The target is a DUF2249 domain-containing protein from Actinomycetes.

Target sequence: MKNLSILRRNTVMSLPISEKKGGCGCGHHNETPTLDARDLSPAIRHGAILGAIGQLQSGSSMDLIAPHNPLPLLEQVYELFGASVEITYVSEDPWTLNFAKS

Starting binder sequence: DNEYLEILKKLINENLEDEEFNRKNMVRTLFEIIRIVKEFAKEGPSPEEFDEMLKMVLKFLEKKGDEDIRKYVLKRIKRLFKKAKKKN

Backbone model:
Amino acid sequence: MKNLSILRRNTVMSLPISEKKGGCGCGHHNETPTLDARDLSPAIRHGAILGAIGQLQSGSSMDLIAPHNPLPLLEQVYELFGASVEITYVSEDPWTLNFAKS
Amino acid sequence: DNEYLEILKKLINENLEDEEFNRKNMVRTLFEIIRIVKEFAKEGPSPEEFDEMLKMVLKFLEKKGDEDIRKYVLKRIKRLFKKAKKKN
Repeated sequence: MKNLSILRRNTVMSLPISEKKGGCGCGHHNETPTLDARDLSPAIRHGAILGAIGQLQSGSSMDLIAPHNPLPLLEQVYELFGASVEITYVSEDPWTLNFAKS
Repeated sequence: DNEYLEILKKLINENLEDEEFNRKNMVRTLFEIIRIVKEFAKEGPSPEEFDEMLKMVLKFLEKKGDEDIRKYVLKRIKRLFKKAKKKN
């Protein structure tokens, strides 16, 4: 039978290009999704954040807003994702971090 | 001869001498330290080995950490050794 090689797809599926006025009013990069953990119940906070980070595609990022410097969460991110996720502090008032999947 | 203690010593000394040390490097180094200490705790180190580990970590935190980071790391280390003792 024919040789089948699965190459990394570089072709984007055809989607309508949305021409928005440049933002949703969140105060961040227009296309950077933001998760505000200050409104999340402690019981689900870490799981929700880790799940969101885990769903990021290569080359994508997200912002997290937290009520405090989230060191326990960052340790979990480091343990689960290592170098594949880059952590950057964006601000401290409110605590805002960017997670970029490489 | 404790391999984790040598790894920890190298990591800390390299980062203490880094003149361009910043917050991004702090986070990475901090969690690498904790990861190494976790494995070190599982090895059941002697009191002398524990003392050496603690001295190195405290030296790093004094030079590079802030209050929140110091509290977090020390609390984390305490928990890691408590957990290792219970497994005995």

All structures and binding effects described here are computed, not measured.

The first trial, p.Glu32Lys/p.Arg35Lys, changes the binder's second helix, where Glu32 hydrogen-bonds to target Tyr78 and Arg35 grazes the same ring. Predicted binding is unchanged, so the starting design remains the parent sequence. Lys32 only brushes Tyr78 and Lys35 makes no lasting contact, suggesting that the hydrogen bond contributes little here.

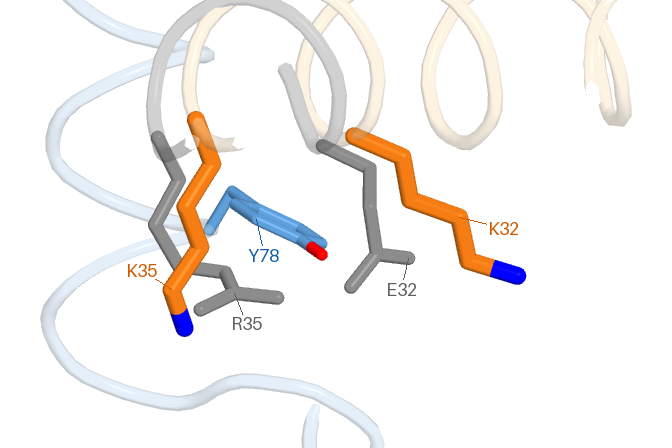
Mutations p.Glu32Lys/p.Arg35Lys near target Tyr78, with old side chains in gray, new ones in orange and target residues in blue. The close-ups each come from a single predicted structure, whose polar contacts are dashed; the text counts only contacts that most of the models share.

In p.Phe31Leu/p.Asp68Val, the binder gives up a ring that rests against target Leu74, Glu75 and Tyr78, and an aspartate at the edge of target Leu71. The pair is predicted to weaken binding and is dropped. Leu31 reaches the same three residues, Val68 has no stable contact, and binder Lys38 gains a salt bridge to target Glu79. Leucine may fill the site less completely, though either mutation could be responsible.

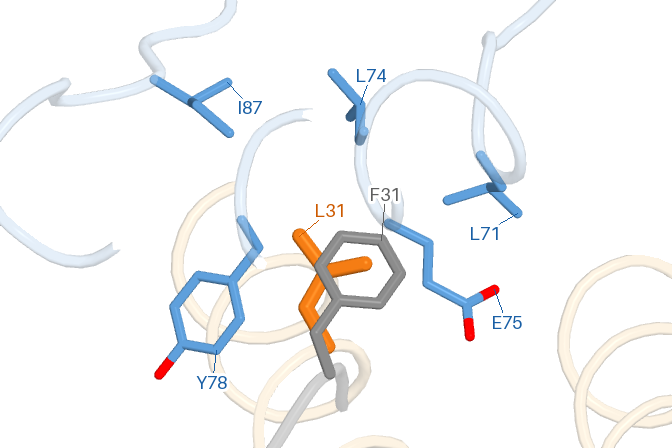
Mutation p.Phe31Leu among target Leu71, Leu74, Glu75, Tyr78 and Ile87.

Next, p.Arg23Val replaces an arginine that lies against target Tyr89 and forms a salt bridge with target Glu92. Predicted binding holds steady, and the parent sequence stays. Valine keeps the Tyr89 contact without the charge, so the salt bridge appears dispensable.

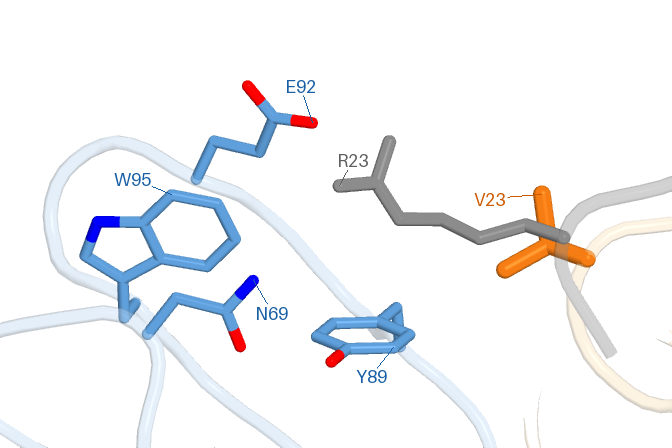
Mutation p.Arg23Val near target Tyr89, Glu92 and Trp95.

In the binder's fourth helix, p.Tyr72Asp replaces a tyrosine that covers target Leu71 and Pro72 and hydrogen-bonds to target Glu75. Predicted binding is sharply reduced, and the mutation is discarded. The variant cannot be placed reliably on the target. Aspartate probably both uncovers the nonpolar patch and repels Glu75.

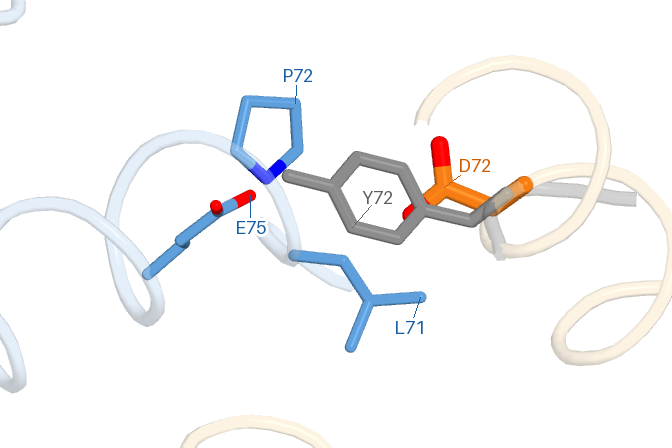
Mutation p.Tyr72Asp, overlaid on the earlier pose, beside target Leu71, Pro72 and Glu75.

With p.Arg35Ile, a branched nonpolar residue replaces the arginine that skims target Tyr78. This is predicted to weaken binding, so arginine stays. Ile35 does pack against Tyr78, a reminder that an added contact need not help. Since lysine was tolerated, the position may prefer a flexible, positive side chain.

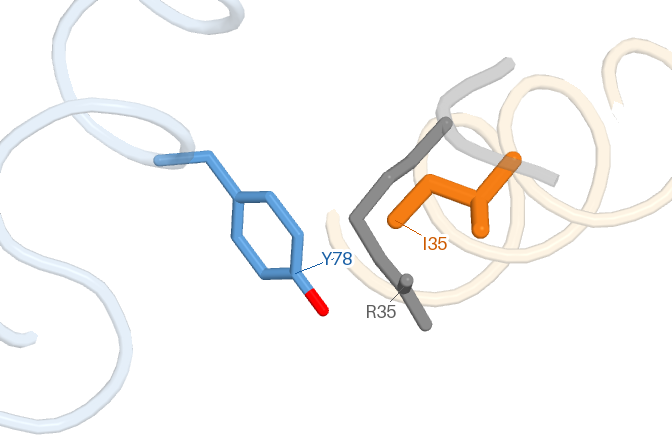
Mutation p.Arg35Ile beside target Tyr78.

The mutation p.Glu32Asn shortens and neutralizes the binder's hydrogen-bonding partner for target Tyr78. Predicted binding is essentially the same, and the parent sequence is retained. Asn32 still makes the bond, which apparently needs no negative charge.

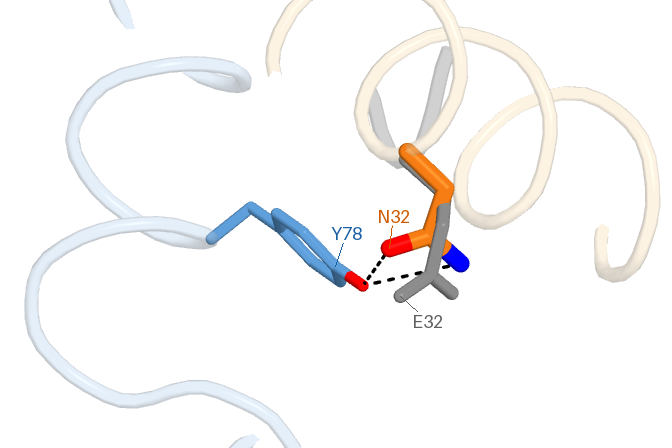
Mutation p.Glu32Asn beside target Tyr78.

The pair p.Glu32Ser/p.Arg35Tyr again alters the binder's hydrogen bond and glancing contact with target Tyr78. Predicted binding is reduced, and neither is kept. Ser32 preserves the bond and Tyr35 lies against the ring, but the binder shifts. Its Lys38, Ile69 and Tyr72 gain contacts with target Glu79, Leu71 and Glu75, respectively, while its Lys24 loses target Glu86. Removing the charge at 35 may again be costly.

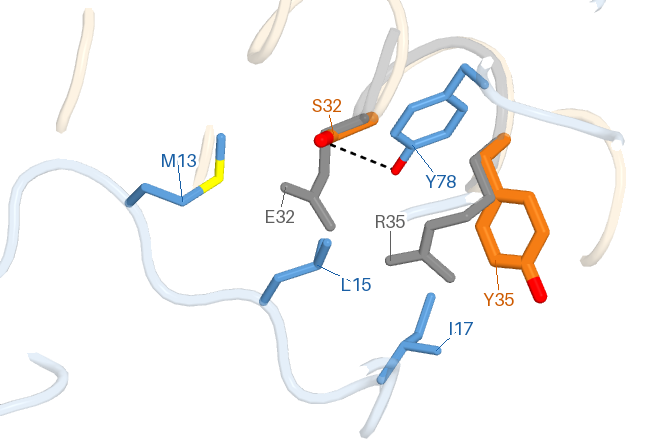
Mutations p.Glu32Ser/p.Arg35Tyr near target Tyr78, Met13, Leu15 and Ile17, with the old binder overlaid on the new pose.

In p.Glu32Met/p.Arg35Phe, the same two neighbors of target Tyr78 both become nonpolar. The combination is predicted to weaken binding and is set aside. Met32 packs on Tyr78, while Phe35 finds no steady partner. The mutations cannot be separated, but every uncharged replacement for binder Arg35 has accompanied a predicted loss.

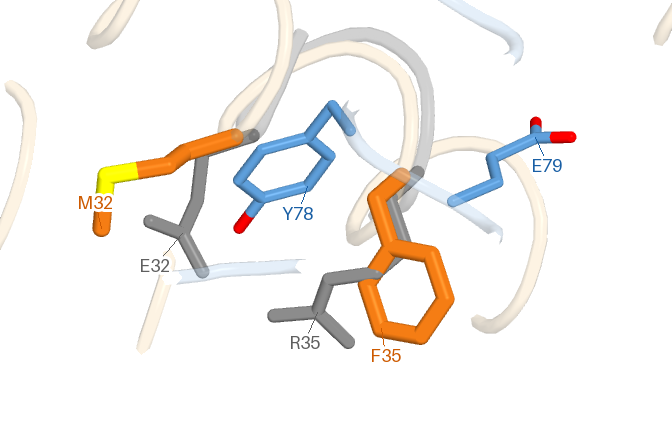
Mutations p.Glu32Met/p.Arg35Phe near target Tyr78 and Glu79.

The next trial, p.Ile34Asn, changes an isoleucine that leans on target Glu75. Predicted binding is reduced, so the parent sequence stands. No dependable pose emerges for the variant. Even glutamate offers nonpolar carbons to pack against, and asparagine may cover them poorly or destabilize the binder's helix.

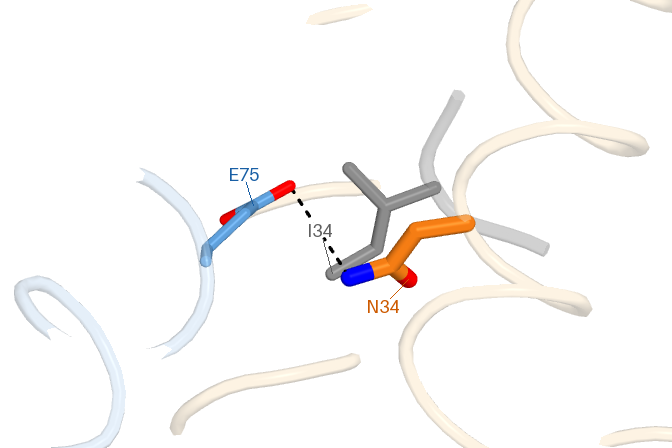
Mutation p.Ile34Asn beside target Glu75.

The mutation p.Arg28Tyr acts on a second-helix residue with no consistent target contact. It is predicted to strengthen binding, and the variant becomes the parent sequence. Tyr28 packs against target Tyr78 and hydrogen-bonds to the backbone of target Ile87. The pose shifts, and binder Arg76 no longer packs on target Glu75, though their salt bridge survives. Tyrosine probably suits the site because its ring buries helix surface while its hydroxyl reaches a neighboring strand.

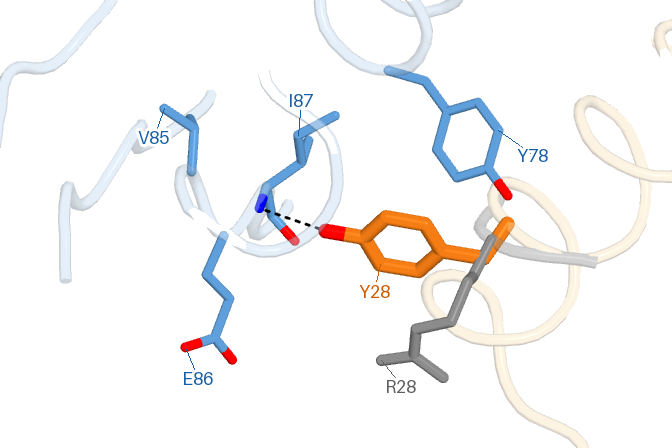
Mutation p.Arg28Tyr among target Tyr78, Val85, Glu86 and Ile87.

In p.Lys24Asn/p.Glu32Asp, two side chains get shorter: Lys24, which packs and forms a salt bridge with target Glu86, and Glu32, which hydrogen-bonds to target Tyr78. Predicted binding is improved, and both join the parent sequence. In a shifted pose, Asn24 rests on target Thr88 and hydrogen-bonds to the backbone of target Tyr89, while Asp32 keeps the Tyr78 bond. A short amide gripping the strand may be worth more than a mobile salt bridge, although neither mutation is tested alone.

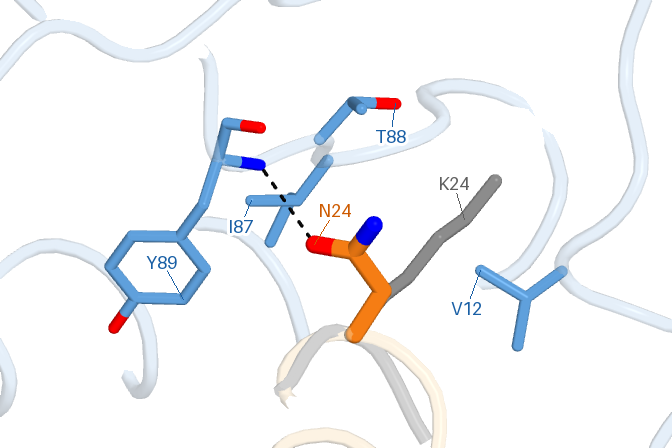
Mutation p.Lys24Asn near target Ile87, Thr88 and Tyr89, with the old binder overlaid on the new pose.

The trial p.Tyr4Arg/p.Tyr72Phe changes a first-helix tyrosine with no steady target contact, and the tyrosine that meets target Leu71, Pro72 and Glu75. Predicted binding is reduced, and the pair is rejected. Phe72 touches all three but cannot hydrogen-bond, and Arg4 makes no contact. As the binder shifts, its Ile34 leaves Glu75 and its Lys38 pairs with target Glu79. The missing hydroxyl is a plausible cause, though Arg4 may contribute.

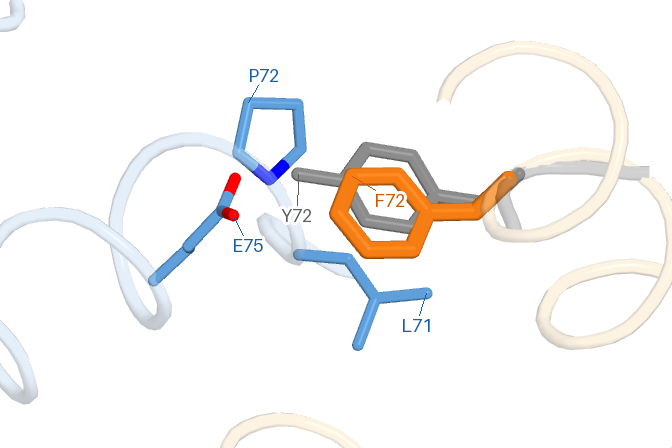
Mutation p.Tyr72Phe beside target Leu71, Pro72 and Glu75, with the old binder overlaid on the new pose.

Next comes p.Glu20Asp/p.Arg23Lys. In the parent sequence, loop residue Glu20 lies against target Arg9, and Arg23 contacts target Tyr89, Glu92 and Trp95. Predicted binding is about the same, and neither mutation is adopted. The pose moves, Asp20 lets go of Arg9, and Lys23 keeps Tyr89 and Glu92 but not Trp95. Both lost contacts seem peripheral.

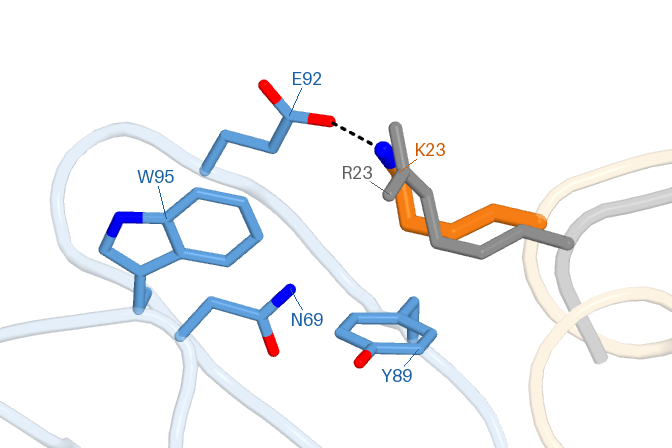
Mutation p.Arg23Lys near target Tyr89, Glu92 and Trp95.

With p.Asn25Arg/p.Arg76Tyr, the binder replaces an asparagine that brushes target Arg9 and an arginine that forms a salt bridge with target Glu75. The pair is predicted to weaken binding greatly and is discarded. In the altered pose, Arg25 has no stable contact and Tyr76 hardly reaches Glu75. The lost salt bridge, repulsion from Arg9, or both could explain the drop.

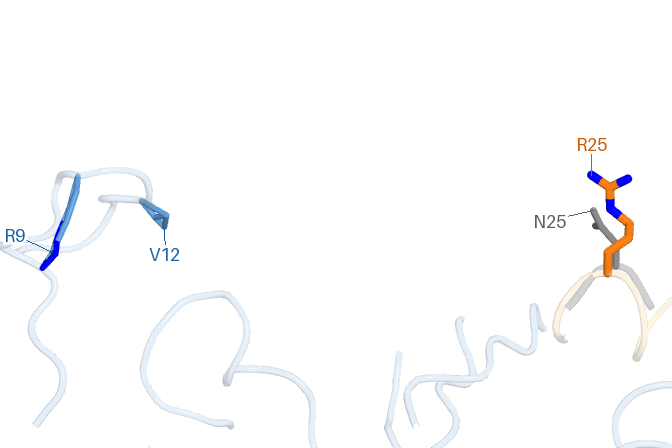
Mutation p.Asn25Arg near target Arg9 and Val12.

The single mutation p.Tyr4Leu revisits a binder residue with no regular target partner. Predicted binding is unchanged, so tyrosine stays. The pose shifts, but Leu4 makes no steady contact either, as expected for a position outside the interface.

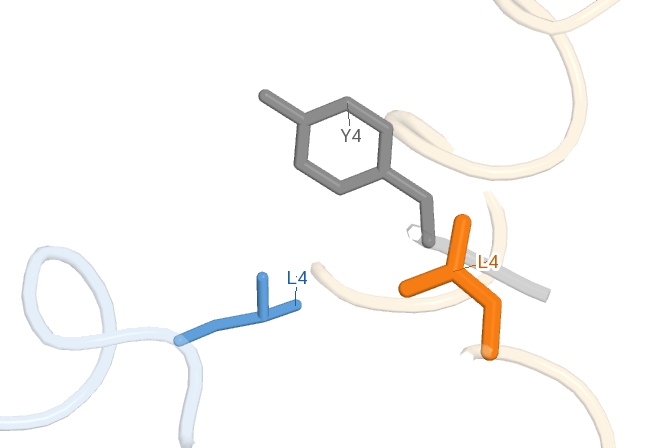
Mutation p.Tyr4Leu, shown with target Leu4.

In p.Asp18Gln/p.Ile69Val, the old residues make only light contacts, Asp18 with target Arg9 and Ile69 with target Leu71. Predicted binding is improved, and this variant becomes the parent sequence. Gln18 has no lasting contact, while the smaller Val69 packs against Leu71. The binder shifts so that its Arg35 packs and forms a salt bridge with target Glu79, though it also nears the like charge of target Arg8. Valine may allow a closer fit, but the credit belongs to the pair.

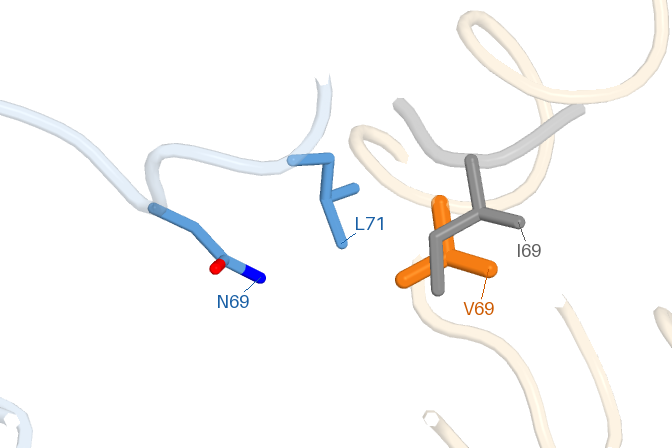
Mutation p.Ile69Val near target Asn69 and Leu71.

The pair p.Glu17Lys/p.Arg23Lys alters a glutamate with no steady target contact and the arginine touching target Tyr89, Glu92 and Trp95. Predicted binding is little changed, and the parent sequence is kept. Lys17 finds no partner, and Lys23 again loses only Trp95. With a shift in pose, binder Arg35 moves away from target Arg8 and binder Ile36 leaves target Ile6, changes that may offset each other.

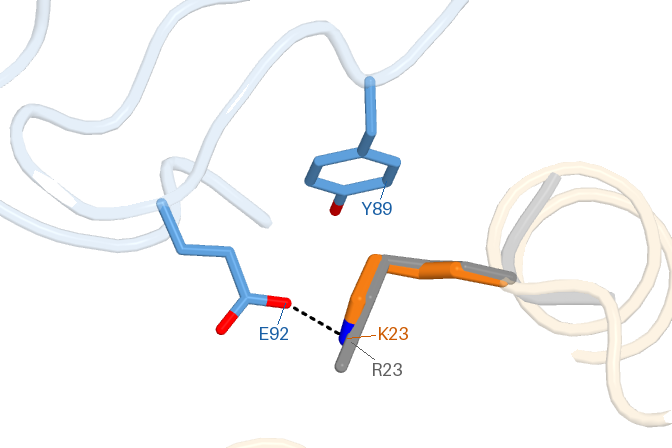
Mutation p.Arg23Lys near target Tyr89 and Glu92, with the old binder overlaid on the new pose.

In p.Asn15Val/p.Asp32Tyr, Asn15 has no consistent target contact, whereas Asp32 now forms a salt bridge with target Arg9 as well as its hydrogen bond to target Tyr78. The mutations are predicted to weaken binding and are not kept. Val15 makes no contact, and Tyr32 only grazes Tyr78. The pose shifts, moving binder Arg35 away from target Arg8 and out of its packing on target Glu79, and parting binder Ile36 from target Ile6. Losing both of aspartate's polar interactions is a likely cause, though Val15 cannot be excluded.

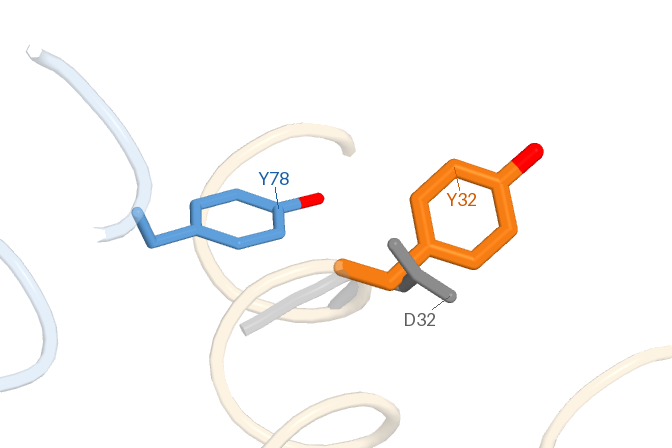
Mutation p.Asp32Tyr beside target Tyr78, with the old binder overlaid on the new pose.

The best design carries p.Asp18Gln/p.Lys24Asn/p.Arg28Tyr/p.Glu32Asp/p.Ile69Val. Its interface is modelled with confidence, and its predicted binding is greatly improved over the start.

Final binder sequence: DNEYLEILKKLINENLEQEEFNRNNMVYTLFDIIRIVKEFAKEGPSPEEFDEMLKMVLKFLEKKGDEDVRKYVLKRIKRLFKKAKKKN

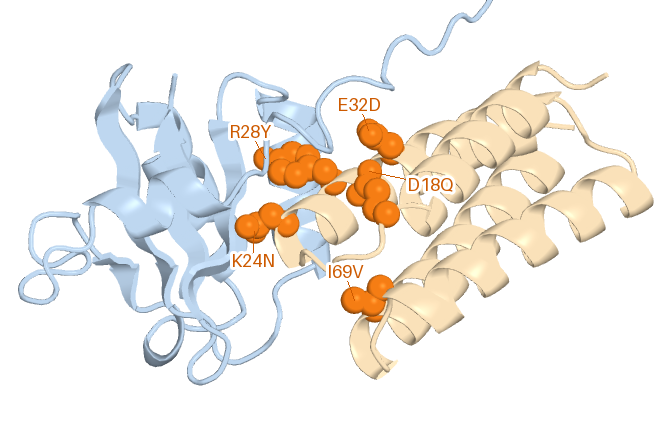
The final complex, with the target in pale blue, the binder in pale orange and side chains that differ from the start as orange spheres.

The predictions favor a binder that covers the target helix from Leu71 to Glu79 and hydrogen-bonds to the backbone of the neighboring strand. On the binder, Tyr28 is the best-supported gain, joining target Tyr78 and Ile87. Asn24 and Val27 continue along the strand to target Tyr89. Against the target helix, the models favor an aromatic ring at 31, nonpolar residues at 34 and 69, and tyrosine at 72. They also favor positive charges at 35 and 76, facing target Glu79 and Glu75, and aspartate at 32, between target Arg9 and Tyr78. Several of these preferences rest on paired mutations.

Binder position 23 tolerates arginine, lysine or valine, all of which touch target Tyr89. The changes the predictions most clearly disfavor are aspartate at 72, asparagine at 34, bulky uncharged residues at 35, and arginine at 25 combined with tyrosine at 76.